Designing a minibinder against a Methylobacterium GAF domain-containing protein

A tryptophan sits on a strand of this target, a GAF domain-containing protein from Methylobacterium, amid glycine, valines and charged side chains. The binder, 64 residues long, lays two helices and a trailing loop across this surface.

Target sequence: MSSGYPPSDPQLDSTGELMAAARSLEDVVDVLRRSAKRILGADGIAVVLRDGEFCHYVAEDSLQPLWKGQRFPLTVCVSGWAMLHGETVAVPDVTSDPRVPIPPYQNKAIRSLLMVPIGSPEPVAALGAYWCAMVFVGEGVISRAQSLAAQAGAAIARINEASLATVDADVPSLAEAPSQPAASAGLSVG

Starting binder: MRTLEELAKEYEDASIEYFRKLNAGEATEEEADEYIERKESLMREYSRVRKALGLPDSFDFLLQ

The predicted pose of the binder on its target:
């Protein structure tokens, strides 16, 4: 089954097949975690999910620890900026871009980054790629990242639609689809 | 034998060359694999040399 765009990119063809076979958000996150570093030539990868007003860094592939397990308000992280604006963020030098918060980056060997929102028109996740050197993140690398993000976004949309169809068939009762997961309501942010 | 400076320079040079190819759509799968392996080997060697010098174990050569 061909992905329909250029046959000279077998890594994206492969992830496209894995994303088409994904059956859960966790599957999508795992495909990104396992494949994006190689596809983008990155030193580190982070997968970020939108969780209400927070970015939740849920997975990473990096020799240095990044932010896995941490949450940041959408308004103070690059992934949040990318999701709120629906725009790819390319930062050749993290010390020179005001969108990059200083404290979380002070102890990381990160010089350049690329952040791509996943899902449209309302992004639900972001893919972050990081480099320890100033690299030229040109149209080719950006295009590859956006293709991978599009594959992930399509998979998430498909998974969500399949879940809704199953619920509609089996559970006619009300209010099973709140506007967000209930898991975060029990802590300090209520 | 290699210094931290030499290792950082090698990492930077390898990255510049590979990204030129990647942005042009000229990188092969084999080149991607070789680049990732070479880069991570350089990063691990950098960390090992820092340890031998009594410095913190880190990949922070761009923060120095």

All structures and binding outcomes here are computed, and none is measured. Each mutant is made from, and compared with, the working design, the best one up to that point.

The binder's first helix faces the target's Trp131 and residues 133 to 141, while its second runs past target Arg38, Gly41, Asp43 and Leu63.

Glu40→Leu, in the second helix, gives a poorer predicted binder. The glutamate forms a salt bridge with target Lys37 and rests against target Leu63. Leucine cannot pair with lysine, which may explain the loss, but the mutant's placement is too uncertain to read its contacts.

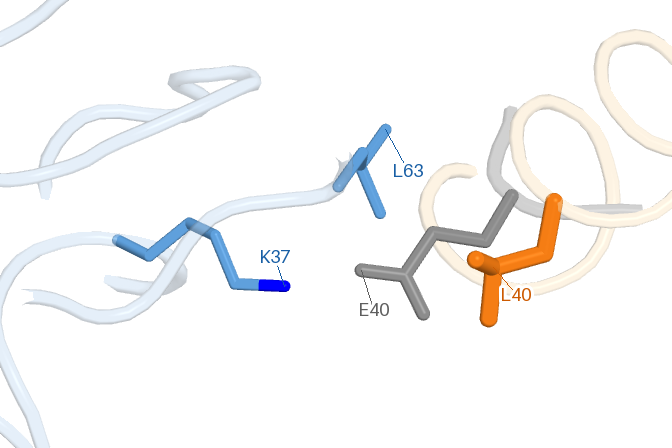
Glu40→Leu near target Lys37 and Leu63, with the old side chain gray, the new one orange and target residues blue. The close-ups each come from a single predicted structure, whose polar contacts are dashed; only those that persist from model to model count as bonds in the text.

With Phe19→Met, in the first helix, computed binding goes up sharply. Both side chains lie against target Gly41, Trp131, Val135 and Val141, so flexible methionine probably fits this hydrophobic patch better than a rigid ring. Elsewhere, binder Glu29 gains a hydrogen bond to target Gln11, while binder Lys39 loses its bonds to the target backbone. This mutant becomes the working design.

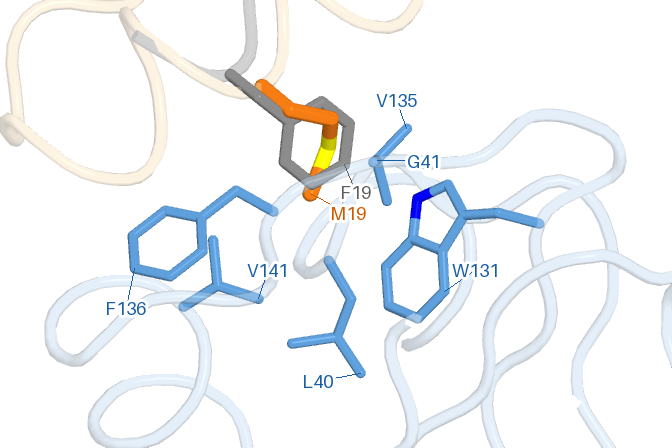
Phe19→Met among target Gly41, Trp131, Val135 and Val141.

Glu12→His, Ala24→Gln and Leu63→Ile together leave predicted binding about the same. His12 stays against target Ala133 and adds a hydrogen bond to the backbone of target Cys132, and Ile63 reaches target Ala109. Gln24 loses alanine's faint contact with target Tyr5. New contacts need not bring a net gain, and the mutations are not kept.

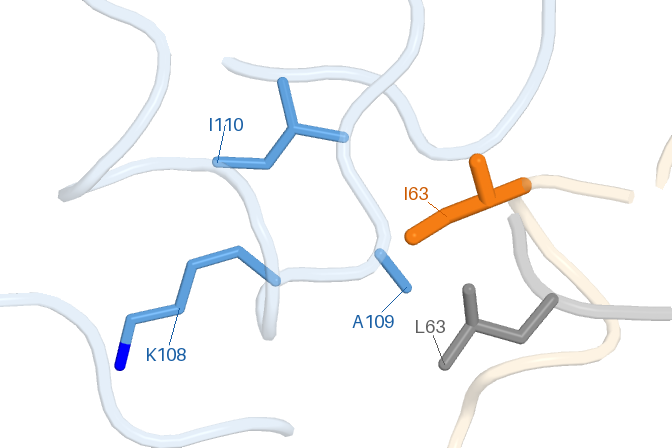
Leu63→Ile near target Lys108, Ala109 and Ile110, with the old binder laid onto the new pose.

The mutant combining Ala24→Val, Ala32→Asn and Tyr35→Asp is predicted to bind much more weakly. The alanines only graze the target, but Tyr35, in the second helix, covers target Gly41 and hydrogen-bonds to its backbone. None of the replacements holds a contact. Glycine leaves backbone exposed for a large side chain to cover, so losing the tyrosine is the likeliest cause, though it is not tested alone.

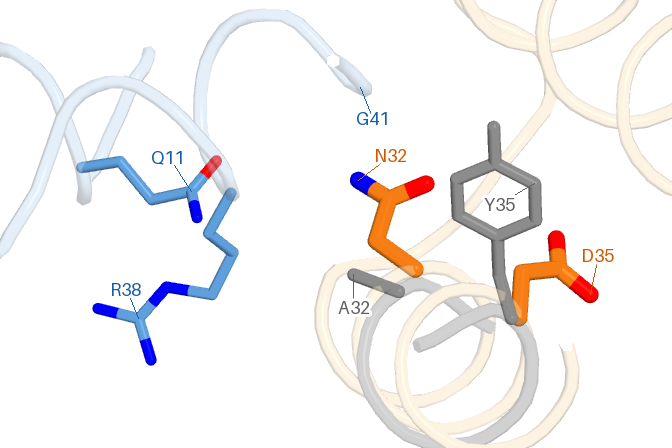
Tyr35→Asp and Ala32→Asn with target Gln11, Arg38 and Gly41.

After Glu12→Ile, Tyr18→Ser and Glu29→His, the modelled interface deteriorates. His29 still touches target Gln11, but lacks the glutamate's hydrogen bonds and its salt bridge to target Arg38. Ile12 only skims target Ala133, and Ser18 gives up a light touch on target Gly41. The lost charge pair is a plausible cause, although all three mutations may contribute.

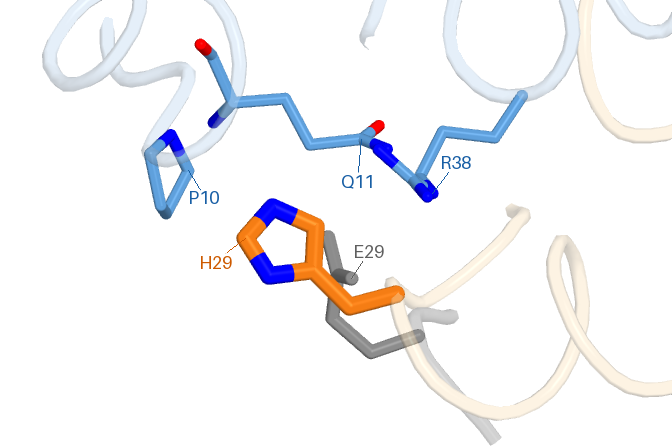
Glu29→His beside target Pro10, Gln11 and Arg38.

Phe61→Ala makes no appreciable difference to computed binding. Neither side chain at this position in the trailing loop is in consistent contact with the target here, so the ring appears dispensable. The working design stays as it is.

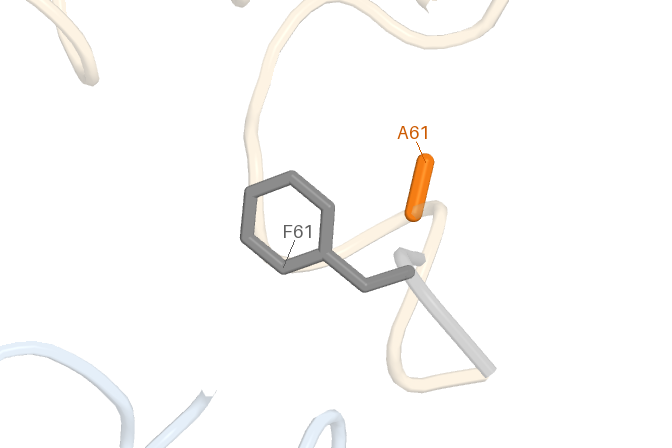
Phe61→Ala, with the old binder laid onto the new pose and no target residue close enough to draw.

Ala24→Leu is predicted to bind about as well as the working design. Alanine brushes target Tyr5, and leucine finds no lasting partner despite its greater reach. This first-helix position seems peripheral, and the alanine stays.

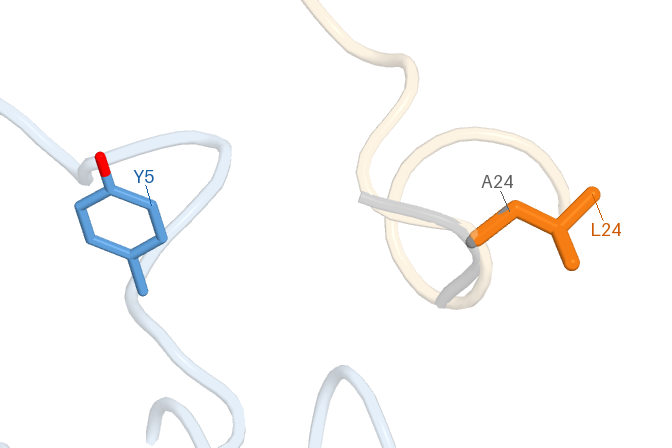
Ala24→Leu near target Tyr5.

With Leu62→Arg, the modelled interface is neither better nor worse. Neither residue engages the target reliably, which probably explains why this loop position accepts a charge in place of a hydrophobic group. The mutation is set aside.

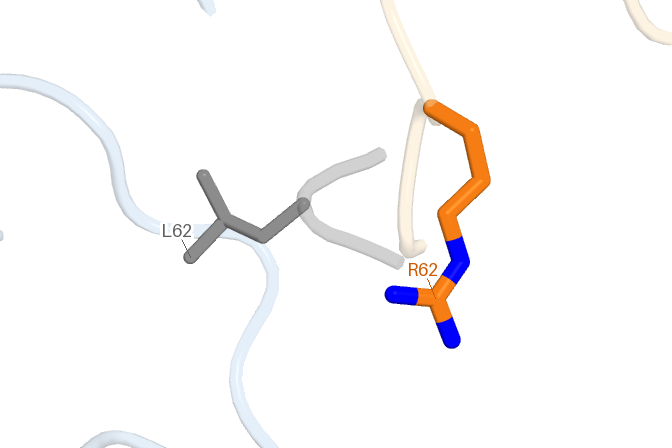
Leu62→Arg, with the old binder laid onto the new pose and no target residue near enough to show.

Leu22→His, Met43→Leu and Phe61→Tyr make a far poorer predicted binder. Leu22, in the first helix, nestles against target Leu40, Val141 and Arg144. Histidine loses Arg144, though it hydrogen-bonds to target Tyr5 and the backbone of target Ile39. Leu43 keeps target Leu63 but loses target Cys132, and position 61 remains out of contact. A polar ring may suit the hydrophobic spot at 22 badly, but the change at 43 could matter too.

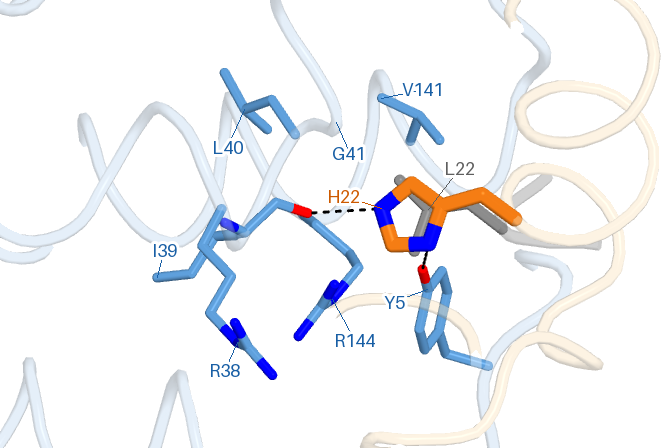
Leu22→His among target Tyr5, Ile39, Leu40, Val141 and Arg144.

Asn23→His, also in the first helix, is predicted to bind worse. The asparagine hydrogen-bonds to the backbone of target Phe136, Gly138 and Val141. Histidine touches more of this stretch but loses the bond to Val141. A compact amide, able both to donate and to accept hydrogen bonds, seems to match this backbone better than a ring.

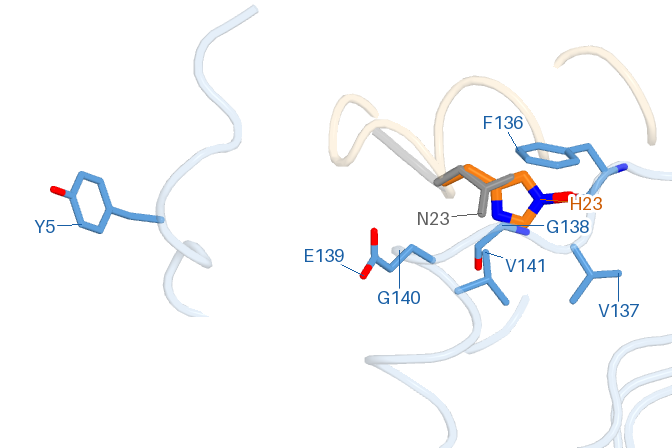
Asn23→His against target Phe136, Val137, Gly138 and Val141.

When Tyr11→Phe, Glu29→Asp and Leu62→Glu are combined, the modelled interface improves. Phe11, in the first helix, loses the hydroxyl's hydrogen bond to target Asp43 but still lies against Asp43 and Cys132, and now meets target Leu63. Asp29 lets go of target Gln11 while keeping the salt bridge and backbone hydrogen bond to target Arg38. Glu62, like leucine, has no regular partner. Elsewhere, binder Asn23 loses its bond to target Val141, so that bond is evidently not essential. No single mutation can be credited, and all three enter the working design.

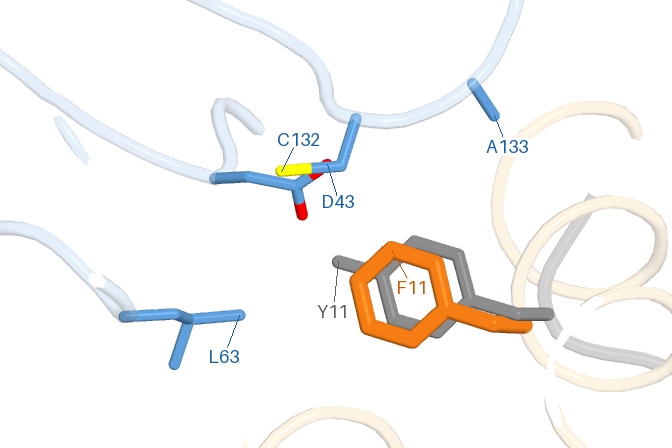
Tyr11→Phe with target Asp43, Leu63, Cys132 and Ala133.

For Met19→Ser, Ala32→Glu and Leu63→Gln, computed binding goes down steeply. The mutant cannot be placed reliably, so its contacts are unknown. Ala32 has only marginal contact with target Arg38 and binder Leu63 has no persistent partner, whereas Met19 covers the patch around target Trp131. Small, polar serine would leave that patch bare, making it the main suspect.

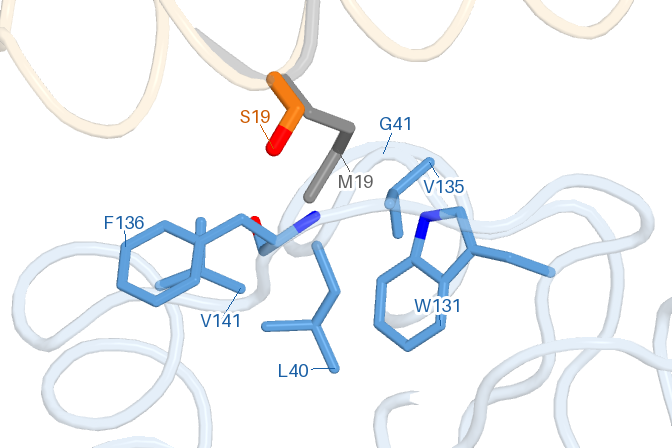
Met19→Ser near target Gly41, Trp131, Val135 and Val141, with the mutant laid onto the earlier design's pose.

Asp33→Arg, in the second helix, is predicted to bind more weakly. The aspartate's salt bridge to target Arg38 disappears, the arginine finds no substitute, and binder Asp29 loses its own bridge to Arg38. Putting a positive charge beside the target's arginine probably disturbs the whole charged cluster.

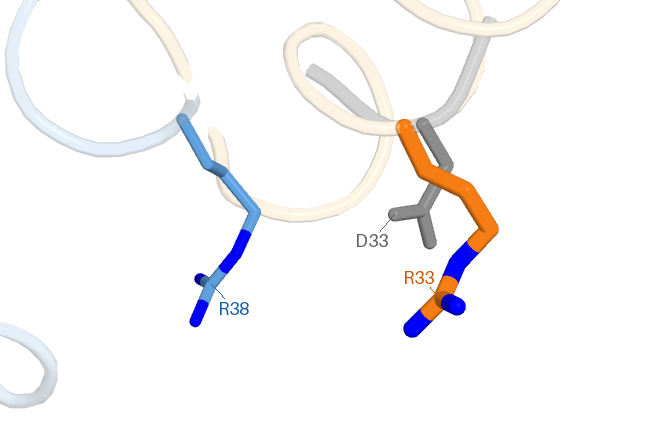
Asp33→Arg beside target Arg38.

Phe59→Leu leaves computed binding essentially level. From the trailing loop, phenylalanine leans on target Gln64 and Ala109, whereas leucine only grazes target Leu63 and Gln64. The ring's contacts seem to add little, though Phe59 stays in the working design.

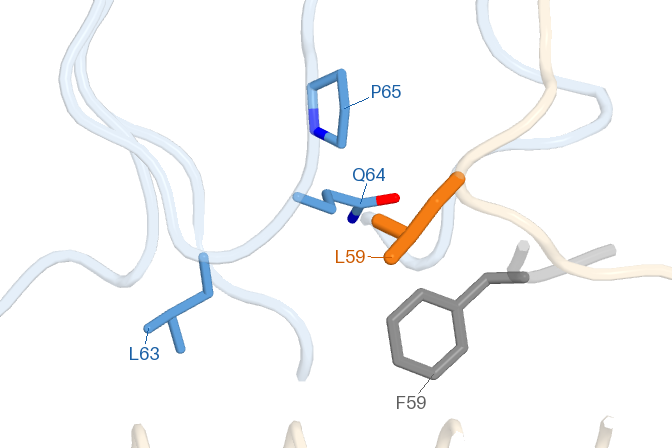
Phe59→Leu near target Leu63, Gln64 and Pro65, with the old binder laid onto the new pose.

Predicted binding holds steady with Glu12→Asn. Both side chains sit against target Ala133, which offers no charge to pair with, so the glutamate's charge appears unimportant. The mutation is not carried forward.

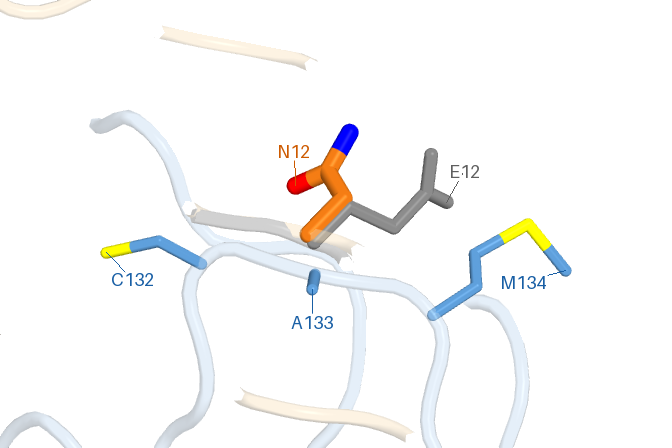
Glu12→Asn beside target Cys132, Ala133 and Met134.

Asn23→Tyr, Met43→Leu and Phe59→Leu together are predicted to bind far worse, and no trustworthy pose emerges. Leu59 is tolerated alone, so suspicion falls on the other two. Bulky tyrosine may be unable to reproduce Asn23's bonds to the backbone of target Phe136 and Gly138, in keeping with the histidine result. Met43 rests on target Leu63, however, and its replacement by leucine has now accompanied two large predicted losses.

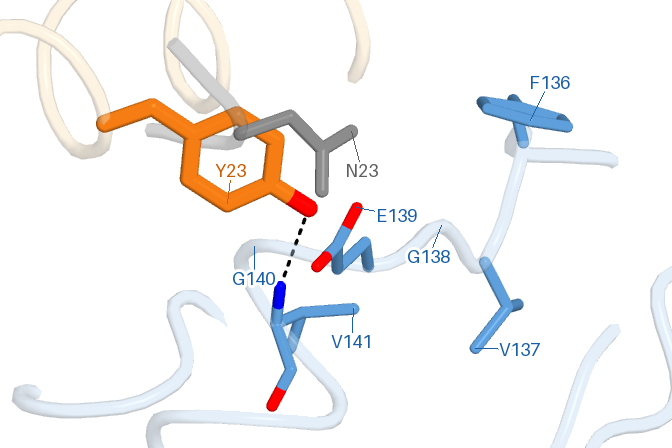
Asn23→Tyr by target Phe136, Val137, Gly138 and Val141.

Phe11→Trp gives a comparable predicted binder. Tryptophan keeps the contacts with target Asp43, Leu63 and Cys132 and adds a hydrogen bond to the Cys132 backbone. Binder Tyr35 meanwhile loses its hold on target Gly41, perhaps offsetting that gain. Phe11 is retained.

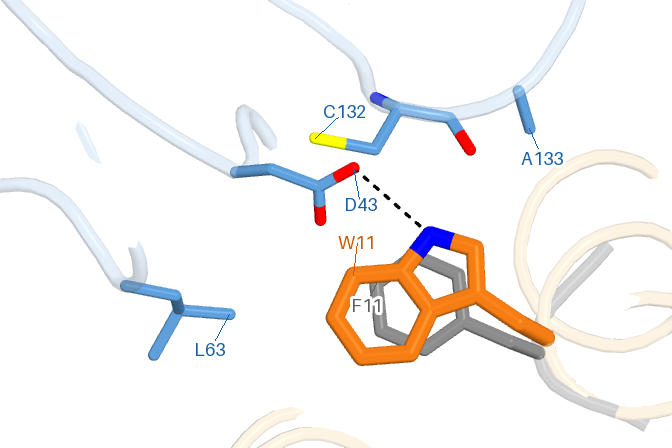
Phe11→Trp with target Asp43, Leu63, Cys132 and Ala133.

The best design overall carries Tyr11→Phe, Phe19→Met, Glu29→Asp and Leu62→Glu. It is predicted to bind much more tightly than the starting binder, and its interface is modelled with confidence.

Final binder: MRTLEELAKEFEDASIEYMRKLNAGEATDEEADEYIERKESLMREYSRVRKALGLPDSFDFELQ

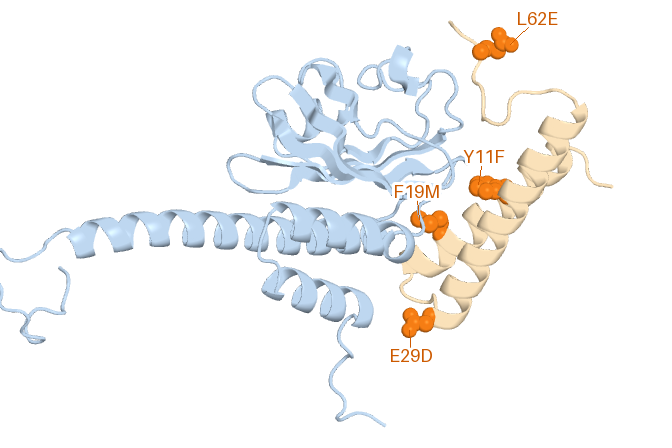
The whole final complex, with the target pale blue, the binder pale orange and side chains that differ from the start as orange spheres.

On the binder's first helix, the predictions favor a flexible hydrophobic side chain at position 19, against target Trp131, Val135 and Val141. Methionine there is the only gain traced to a single mutation. They also favor Asn23 against the target backbone at Phe136 and Gly138 and, less certainly, Leu22 against target Leu40 and Val141. Position 11 accommodates either phenylalanine or tryptophan.

On the second helix, the predictions favor acidic residues at 29 and 33 around target Arg38, and glutamate over leucine at 40. Tyr35 over target Gly41 and Met43 against target Leu63 look worth keeping, although both are changed only alongside other mutations. Binder Lys39 pairs with target Asp43, but its importance is untested.

Binder positions 12, 24, 59, 61 and 62 tolerate the single substitutions tried, without predicted gain. The changes to avoid are a ring at 23, a positive charge at 33 and, more tentatively, polar side chains at 19 or 22 and a small acidic one at 35.